An arginine stands out from a strand of the plasmid stabilization protein ParE from Rhizobiaceae, its positive charge set between a leucine and a valine. It offers a binder both a partner for an acid and a long side chain to rest against. ParE is the target here, and the binder is a helical miniprotein of 65 residues.

Target sequence: MEVVYLPQAVADLRWMRRYYVSIFPQGAKRAREQVVATERLLSGNPHVGEMLGIADVREFPIRRTPFTFIYRIRSERVEILRVWDQRGDPGRFSV

Starting binder: MKLSREEQLKLLYLFLDASPEMKRRFRRMSDEELERFFDRVEEVAEEVAKGYAREWFEDLEEEEQ

Here is the predicted structure of the unmutated complex.
């Protein structure tokens, strides 16, 4: 199943990249590898993520990073909505 | 099948990384206005969606020259 990134997820990825390049340069290559590995996992196993309770939205952690994919399953593809820093605001899903 | 107003708001916050000011504006919309705005945001987001893992990998290599 194809994995695509919505616009805010693209911006989140750029922020994640900047975080690693500036703060943890020695971990940047591994973080990139984990993003790719997790994308491939979701491509073959889209239902592995935990339901967030927001419509059909799921989360799945990117191993060895503080980041999580926030995603949903559409008919022909997996859509990544956000690449979320788990250390962020706990009220971020509040209405 | 049909998303509630609350679900539309929560998804909009994910799609747009909404600020507190943006959240207030969305909450002031009528159900009809919100549904139309949500549909447009979702449609545009999906239209421009990218397979970015490949590009992210390439971008890092270019900068590491």
């Amino acid at each position: 199943m194809e994995v695509v990134y919505l616009p805010q997820a693209v911006a989140d990825l750029r922020w994640m990249r900047r975080y690693y390049v500036s703060i943890f340069p020695q971990g940047a290559k591994r973080a990139r590898e984990q993003v790719v590995a997790t994308e491939r996992l979701l491509s073959g196993n889209p239902h592995v993520g935990e339901m967030l309770g927001i419509a059909d939205v799921r989360e799945f952690p990117i191993r060895r990073t503080p980041f999580t994919f926030i995603y949903r399953i559409r008919s022909e593809r997996v859509e990544i909505l956000r690449v979320w820093d788990q250390r962020g605001d706990p009220g971020r899903f509040s209405v | 099948m049909k998303l509630s107003r609350e679900e539309q708001l929560k998804l909009l916050y994910l799609f747009l990384d909404a600020s507190p000011e943006m959240k207030r504006r969305f909450r002031r919309m009528s159900d009809e206005e919100l549904e139309r705005f949500f549909d447009r945001v979702e449609e545009v987001a999906e239209e421009v969606a990218k397979g970015y893992a490949r590009e992210w990998f390439e971008d890092l290599e270019e900068e590491e020259q």

All structures, and all verdicts on whether a change strengthens, weakens or maintains binding, come from computation rather than measurement.

At the start, the binder's first helix lies against target Ile54, Leu81, Arg82 and Phe93. Its third helix presents glutamates to target Arg72 and Arg74, and its fourth reaches the target's helices. Each trial alters the parent sequence, meaning the best design so far.

Trial 1 combines E7D, L14M and A45V, and the variant is predicted to bind more tightly. In the first helix, the shorter Asp7 adds a hydrogen bond to the backbone of target Ala55, while Met14 stays against target Arg82 and Phe93 and trades Val57 for Ile54. Val45, in the third helix, touches target Leu6 as well as Pro7. Any of these could contribute, and all three changes enter the parent sequence.

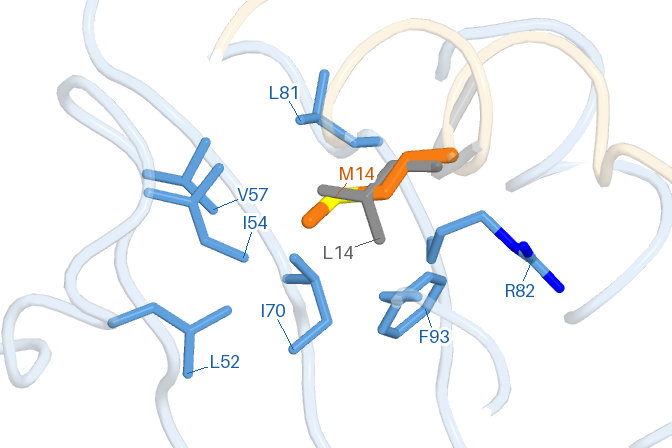
L14M, with the old side chain gray, the new one orange and target residues, including Ile54, Arg82 and Phe93, blue. In every panel, a dashed line is a polar contact in that particular model; a bond that most other predictions lack is treated as absent in the text.

Trial 2 makes Y13H and K23A, for a large predicted loss. In the parent sequence, Tyr13 rests on target Val95, and Lys23 grazes target Arg92 and Ser94. The smaller replacements may loosen the hold on the target's tail, but the variant cannot be placed reliably, so its contacts are unknown.

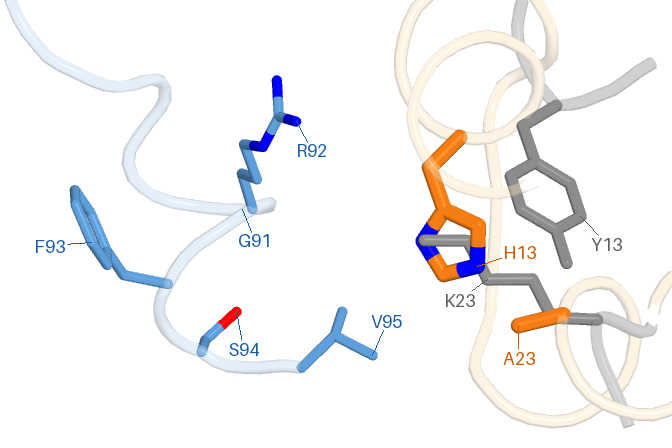
Y13H and K23A beside target Arg92, Ser94 and Val95.

Trial 3 tests R54G, and predicted binding is essentially unchanged. Neither arginine nor glycine at this fourth-helix position keeps a consistent contact with the target, which may explain the indifference. The parent sequence keeps Arg54.

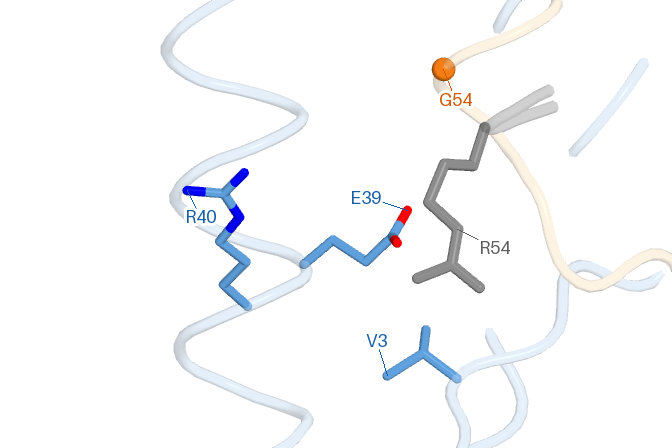
R54G with target Val3, Glu39 and Arg40.

Trial 4 introduces K23R, which comes out ahead in the prediction. Where the second-helix lysine only skims the target's tail, arginine hydrogen-bonds to the backbone of target Arg92, probably helped by its longer reach and additional donors. Binder Met14 also gains contact with target Leu81 and Trp84. This change earns the credit alone and is carried forward.

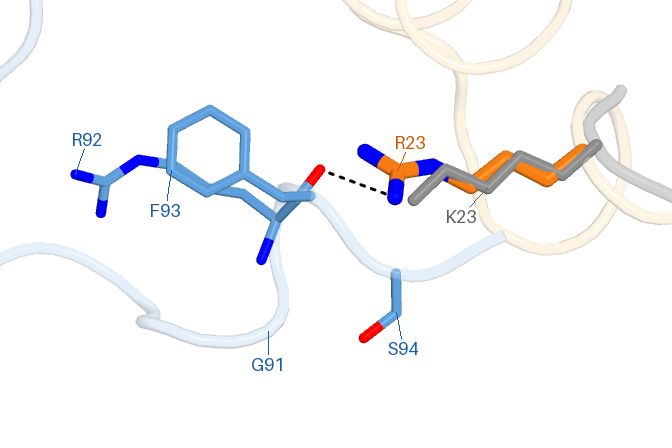
K23R beside target Gly91, Arg92, Phe93 and Ser94.

Trial 5 pairs F15R with E61W, and the predicted effect is strongly negative. Binder Phe15 nestles against target Leu6, Arg72 and Leu81; arginine gives up that packing and brings a positive charge close to target Arg72. In the fourth helix, Glu61 only brushes target Arg32, and tryptophan finds no lasting partner. F15R therefore looks the likelier cause, though it is not tested alone.

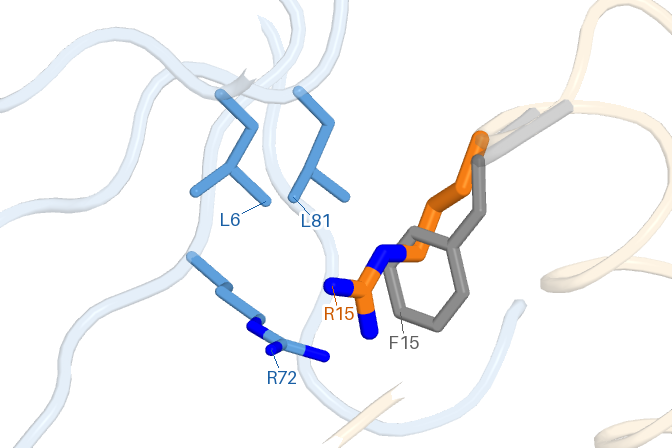
F15R among target Leu6, Arg72 and Leu81.

Trial 6, with L3Y and F57W, outperforms the parent sequence in silico. Near the binder's N-terminus, Leu3 hardly reaches target Ala55, whereas tyrosine lies against target Ala55 and Asp56 and hydrogen-bonds to Asp56 and Arg72. In the fourth helix, Phe57 meets only target Arg32, while the larger tryptophan also covers Leu13, Met16, Arg17 and Val35. Either end of the interface could supply the gain, and both changes are kept.

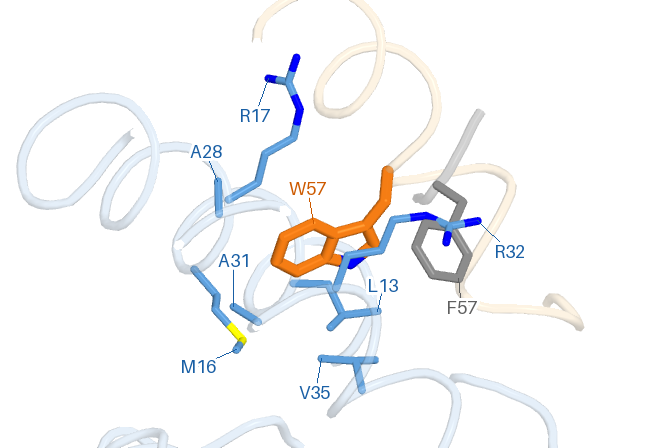
F57W with target Leu13, Met16, Arg17, Arg32 and Val35.

Trial 7 makes E6D and E64V, with no appreciable predicted effect. Shortening binder Glu6 removes a faint contact with target Val95, and Val64 only skims target Val21, Pro25 and Ala28 where glutamate has no steady partner. Both positions seem peripheral here, and neither change is adopted.

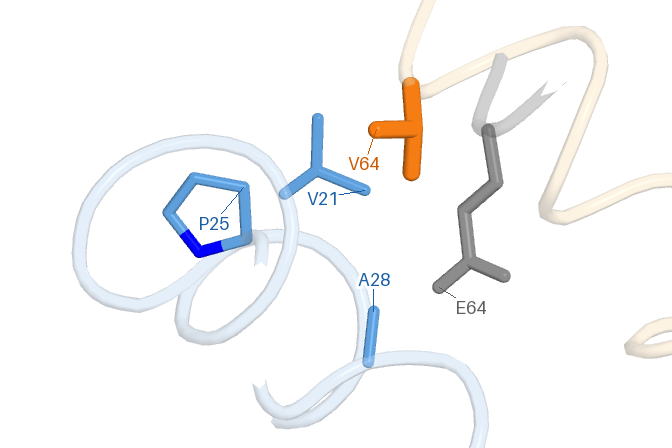
E64V near target Val21, Pro25 and Ala28, with the old binder laid onto the new pose.

Trial 8 brings Y52S and W56I, and the result is a predicted gain. Binder position 52, in a loop, stays only loosely engaged. Ile56, in the fourth helix, keeps the tryptophan's contacts with target Val10 and Leu13 and adds Tyr5, suggesting that a compact branched side chain fits this nonpolar patch. Binder Glu63 and Glu64 also gain salt bridges to target Arg14 and Arg17, respectively. Both changes join the parent sequence.

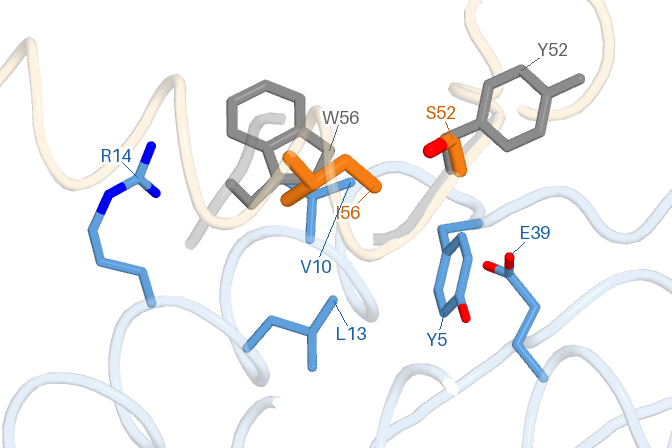
W56I and Y52S with target Tyr5, Val10, Leu13 and Glu39.

Trial 9 combines D7N, D17E and I56V, and the variant is predicted to bind far more weakly. Each conservative change gives something up. Binder Asn7 lacks the hydrogen bond to target Ala55, and Val56 no longer reaches target Tyr5. In the loop after the first helix, Glu17 retains the salt bridge to target Arg82 but loses the aspartate's close packing against it. These small deficits may add up.

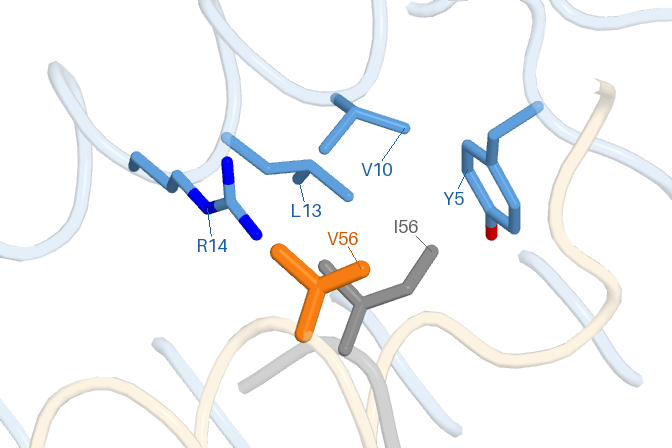
I56V with target Tyr5, Val10, Leu13 and Arg14.

Trial 10, with F15L and A53L, underperforms in silico. Binder Leu15 makes only glancing contact where phenylalanine sits against target Leu6, Arg72 and Leu81. Leu53, in the fourth helix, adds target Leu13, Val35 and Val36 to its neighbours but loses the alanine's backbone hydrogen bond to target Glu39. The extra packing apparently does not repay what is lost.

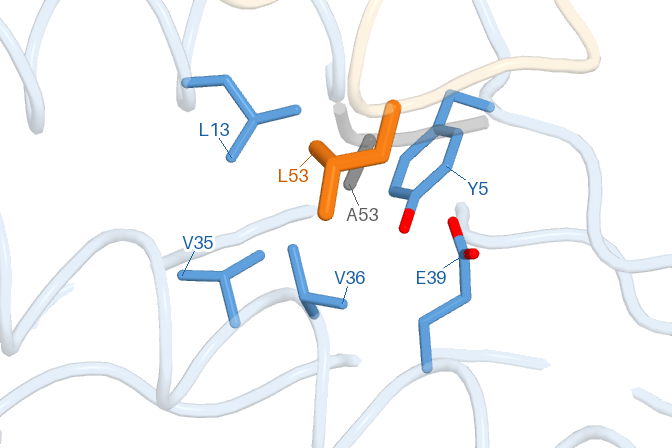
A53L among target Tyr5, Leu13, Val35, Val36 and Glu39.

Trial 11 tests D17E with A53Q and comes out behind in the prediction. This time binder Glu17 loses target Arg82 altogether and touches only Gln8. Binder Gln53 reaches target Leu13 but, like leucine, forfeits the backbone hydrogen bond to target Glu39. A larger side chain here may hold the helix away from that partner.

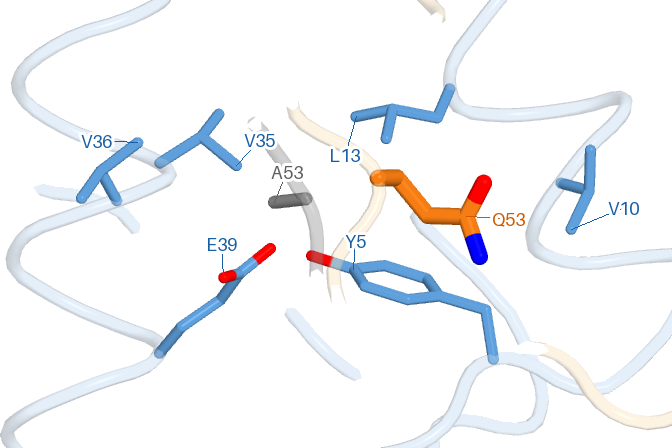
A53Q with target Tyr5, Leu13 and Glu39.

Trial 12 makes D17G and V45Y, and the predicted effect is negative. With no side chain, binder Gly17 cannot form the salt bridge to target Arg82. Binder Tyr45 touches target Leu6 and Pro7 just as valine does, but its neighbour Glu46 loses its salt bridges to target Arg72 and Arg74, perhaps because the bulky ring shifts the third helix.

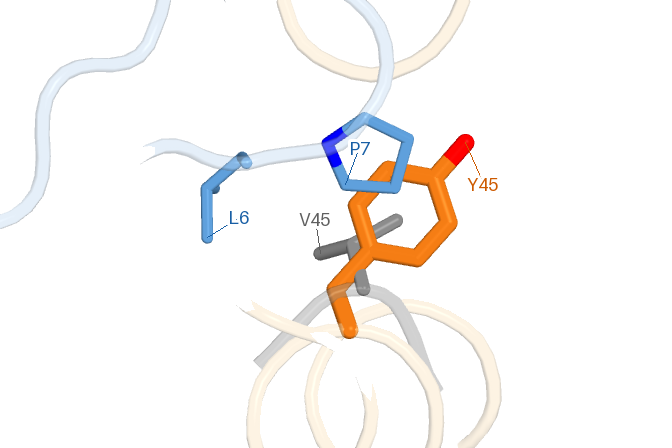
V45Y beside target Leu6 and Pro7.

Trial 13 pairs K10F with W57M and draws level with the parent sequence in silico. Binder Phe10 adds target Val57 and Phe93 to the lysine's contacts with Ile54 and Val95. Binder Met57 touches target Leu13 and Val35 as well as Arg17 and Arg32, the tryptophan's partners in this parent sequence. However, binder Arg23 loses its hydrogen bond to target Arg92, possibly offsetting the new packing. Neither change is kept.

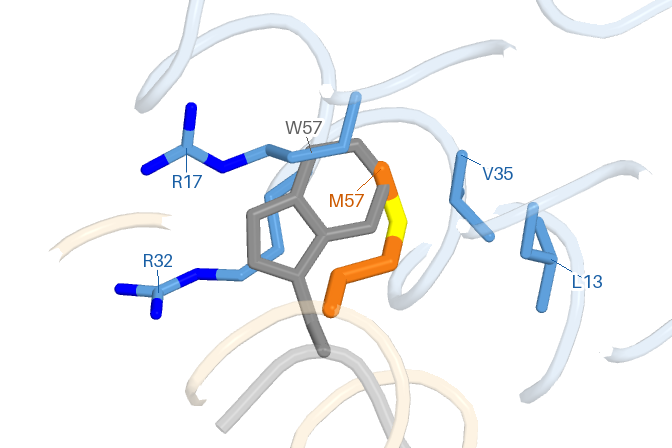
W57M with target Leu13, Arg17, Arg32 and Val35.

Trial 14 introduces E6F, and the predicted effect is neutral. The ring settles on target Val95, which the first-helix glutamate only brushes. Covering the very end of the target's chain seems to be worth little from this position, and binder Glu6 stays.

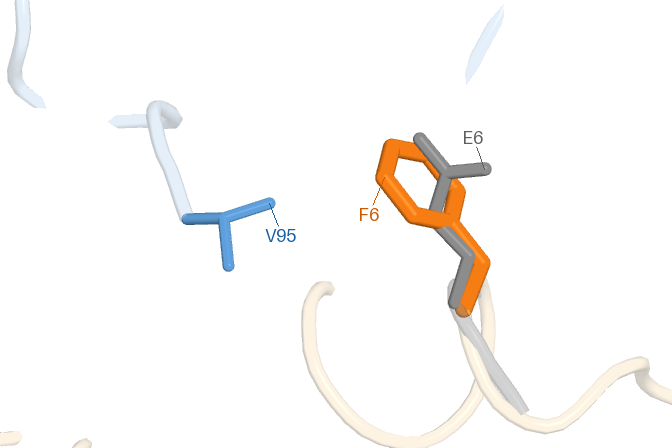
E6F beside target Val95.

Trial 15 combines D17E and W57D, giving a large predicted loss. Binder Glu17 keeps the salt bridge to target Arg82 but no longer lies against it or Gln8. Binder Asp57 loses the tryptophan's contacts with target Arg17 and Arg32 despite its complementary charge, so surface probably matters more than charge here. The backbone hydrogen bond between binder Lys50 and target Tyr5 also disappears.

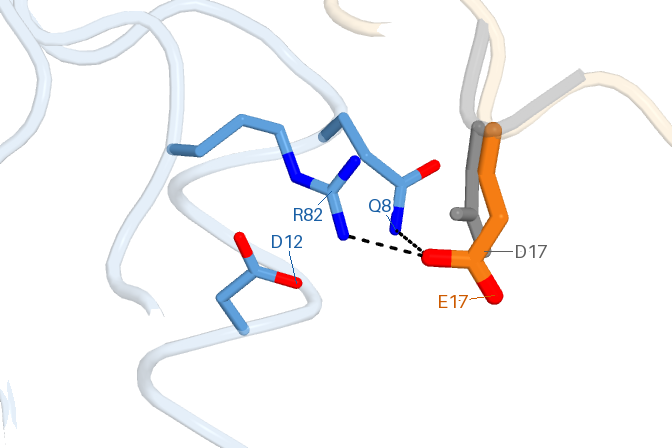
D17E with target Gln8, Asp12 and Arg82.

Trial 16, with Y13Q and E42K, falls far behind in the prediction. Binder Gln13 gives up the tyrosine's contact with target Val95. In the third helix, Lys42 replaces salt bridges to target Arg72 and Arg74 with a like charge near Arg74. Both lost packing and repulsion are plausible causes.

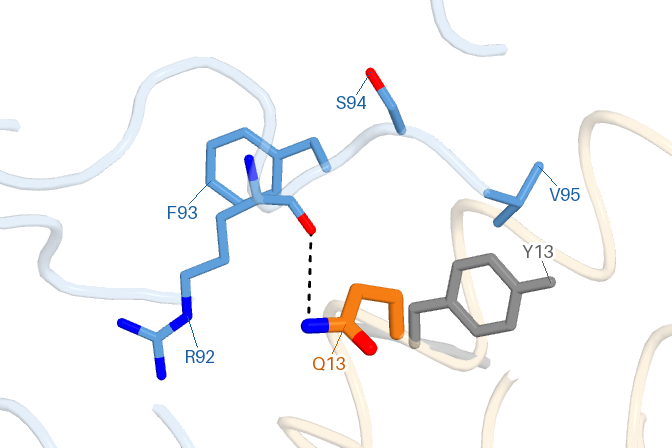
Y13Q beside target Arg92, Phe93, Ser94 and Val95.

Trial 17 makes L11M and Y13R, and the variant is predicted to bind much more weakly. Binder Leu11 has only light contacts, around target Ala55 and Leu81, whereas binder Tyr13 leans on target Val95. No dependable arrangement emerges for the variant, so its contacts cannot explain the result, although losing the tyrosine fits trials 2 and 16.

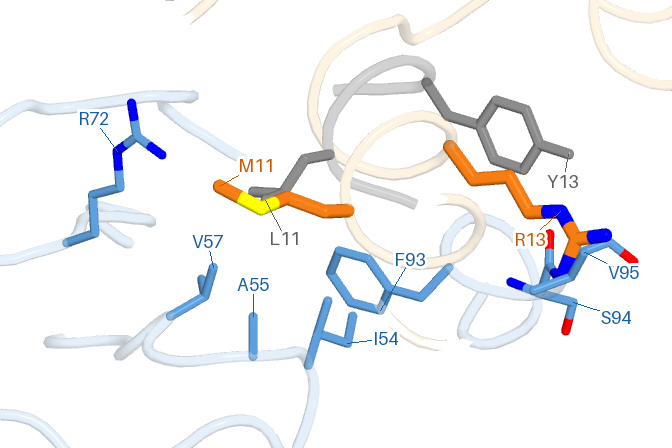
L11M and Y13R near target Ala55, Arg72 and Val95, with the variant laid onto the earlier design's pose.

The best design overall comes from trial 8 and carries L3Y, E7D, L14M, K23R, A45V, Y52S, W56I and F57W. It is predicted to bind far more tightly than the starting binder, with a confidently modelled interface.

Final binder: MKYSREDQLKLLYMFLDASPEMRRRFRRMSDEELERFFDRVEEVVEEVAKGSAREIWEDLEEEEQ

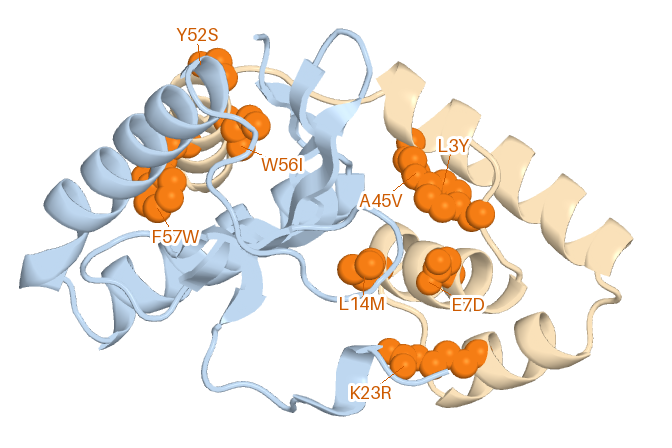
The final complex, with the target pale blue, the binder pale orange and side chains that differ from the start as orange spheres.

Against this target, the predictions favor nonpolar packing bordered by well-placed polar groups. On the binder, that means Met14 and Phe15 around target Leu81, Tyr13 on target Val95, Val45 on target Leu6 and Pro7, and Ile56 against target Tyr5, Val10 and Leu13. Binder position 57 suits a large nonpolar side chain, tryptophan or perhaps methionine. Acids meet the target's arginines, with binder Asp17 at Arg82 and binder Glu42 and Glu46 at Arg72 and Arg74. Binder Tyr3, Asp7 and Arg23 add hydrogen bonds, though only the arginine's predicted benefit is shown in isolation.

The predictions disfavor variants that put positive charge near target Arg72 and Arg74, replace binder Tyr13, Phe15 or Asp17, enlarge binder Ala53, or place a short acid at binder position 57. Each of these warnings is inferred from changes made in combination.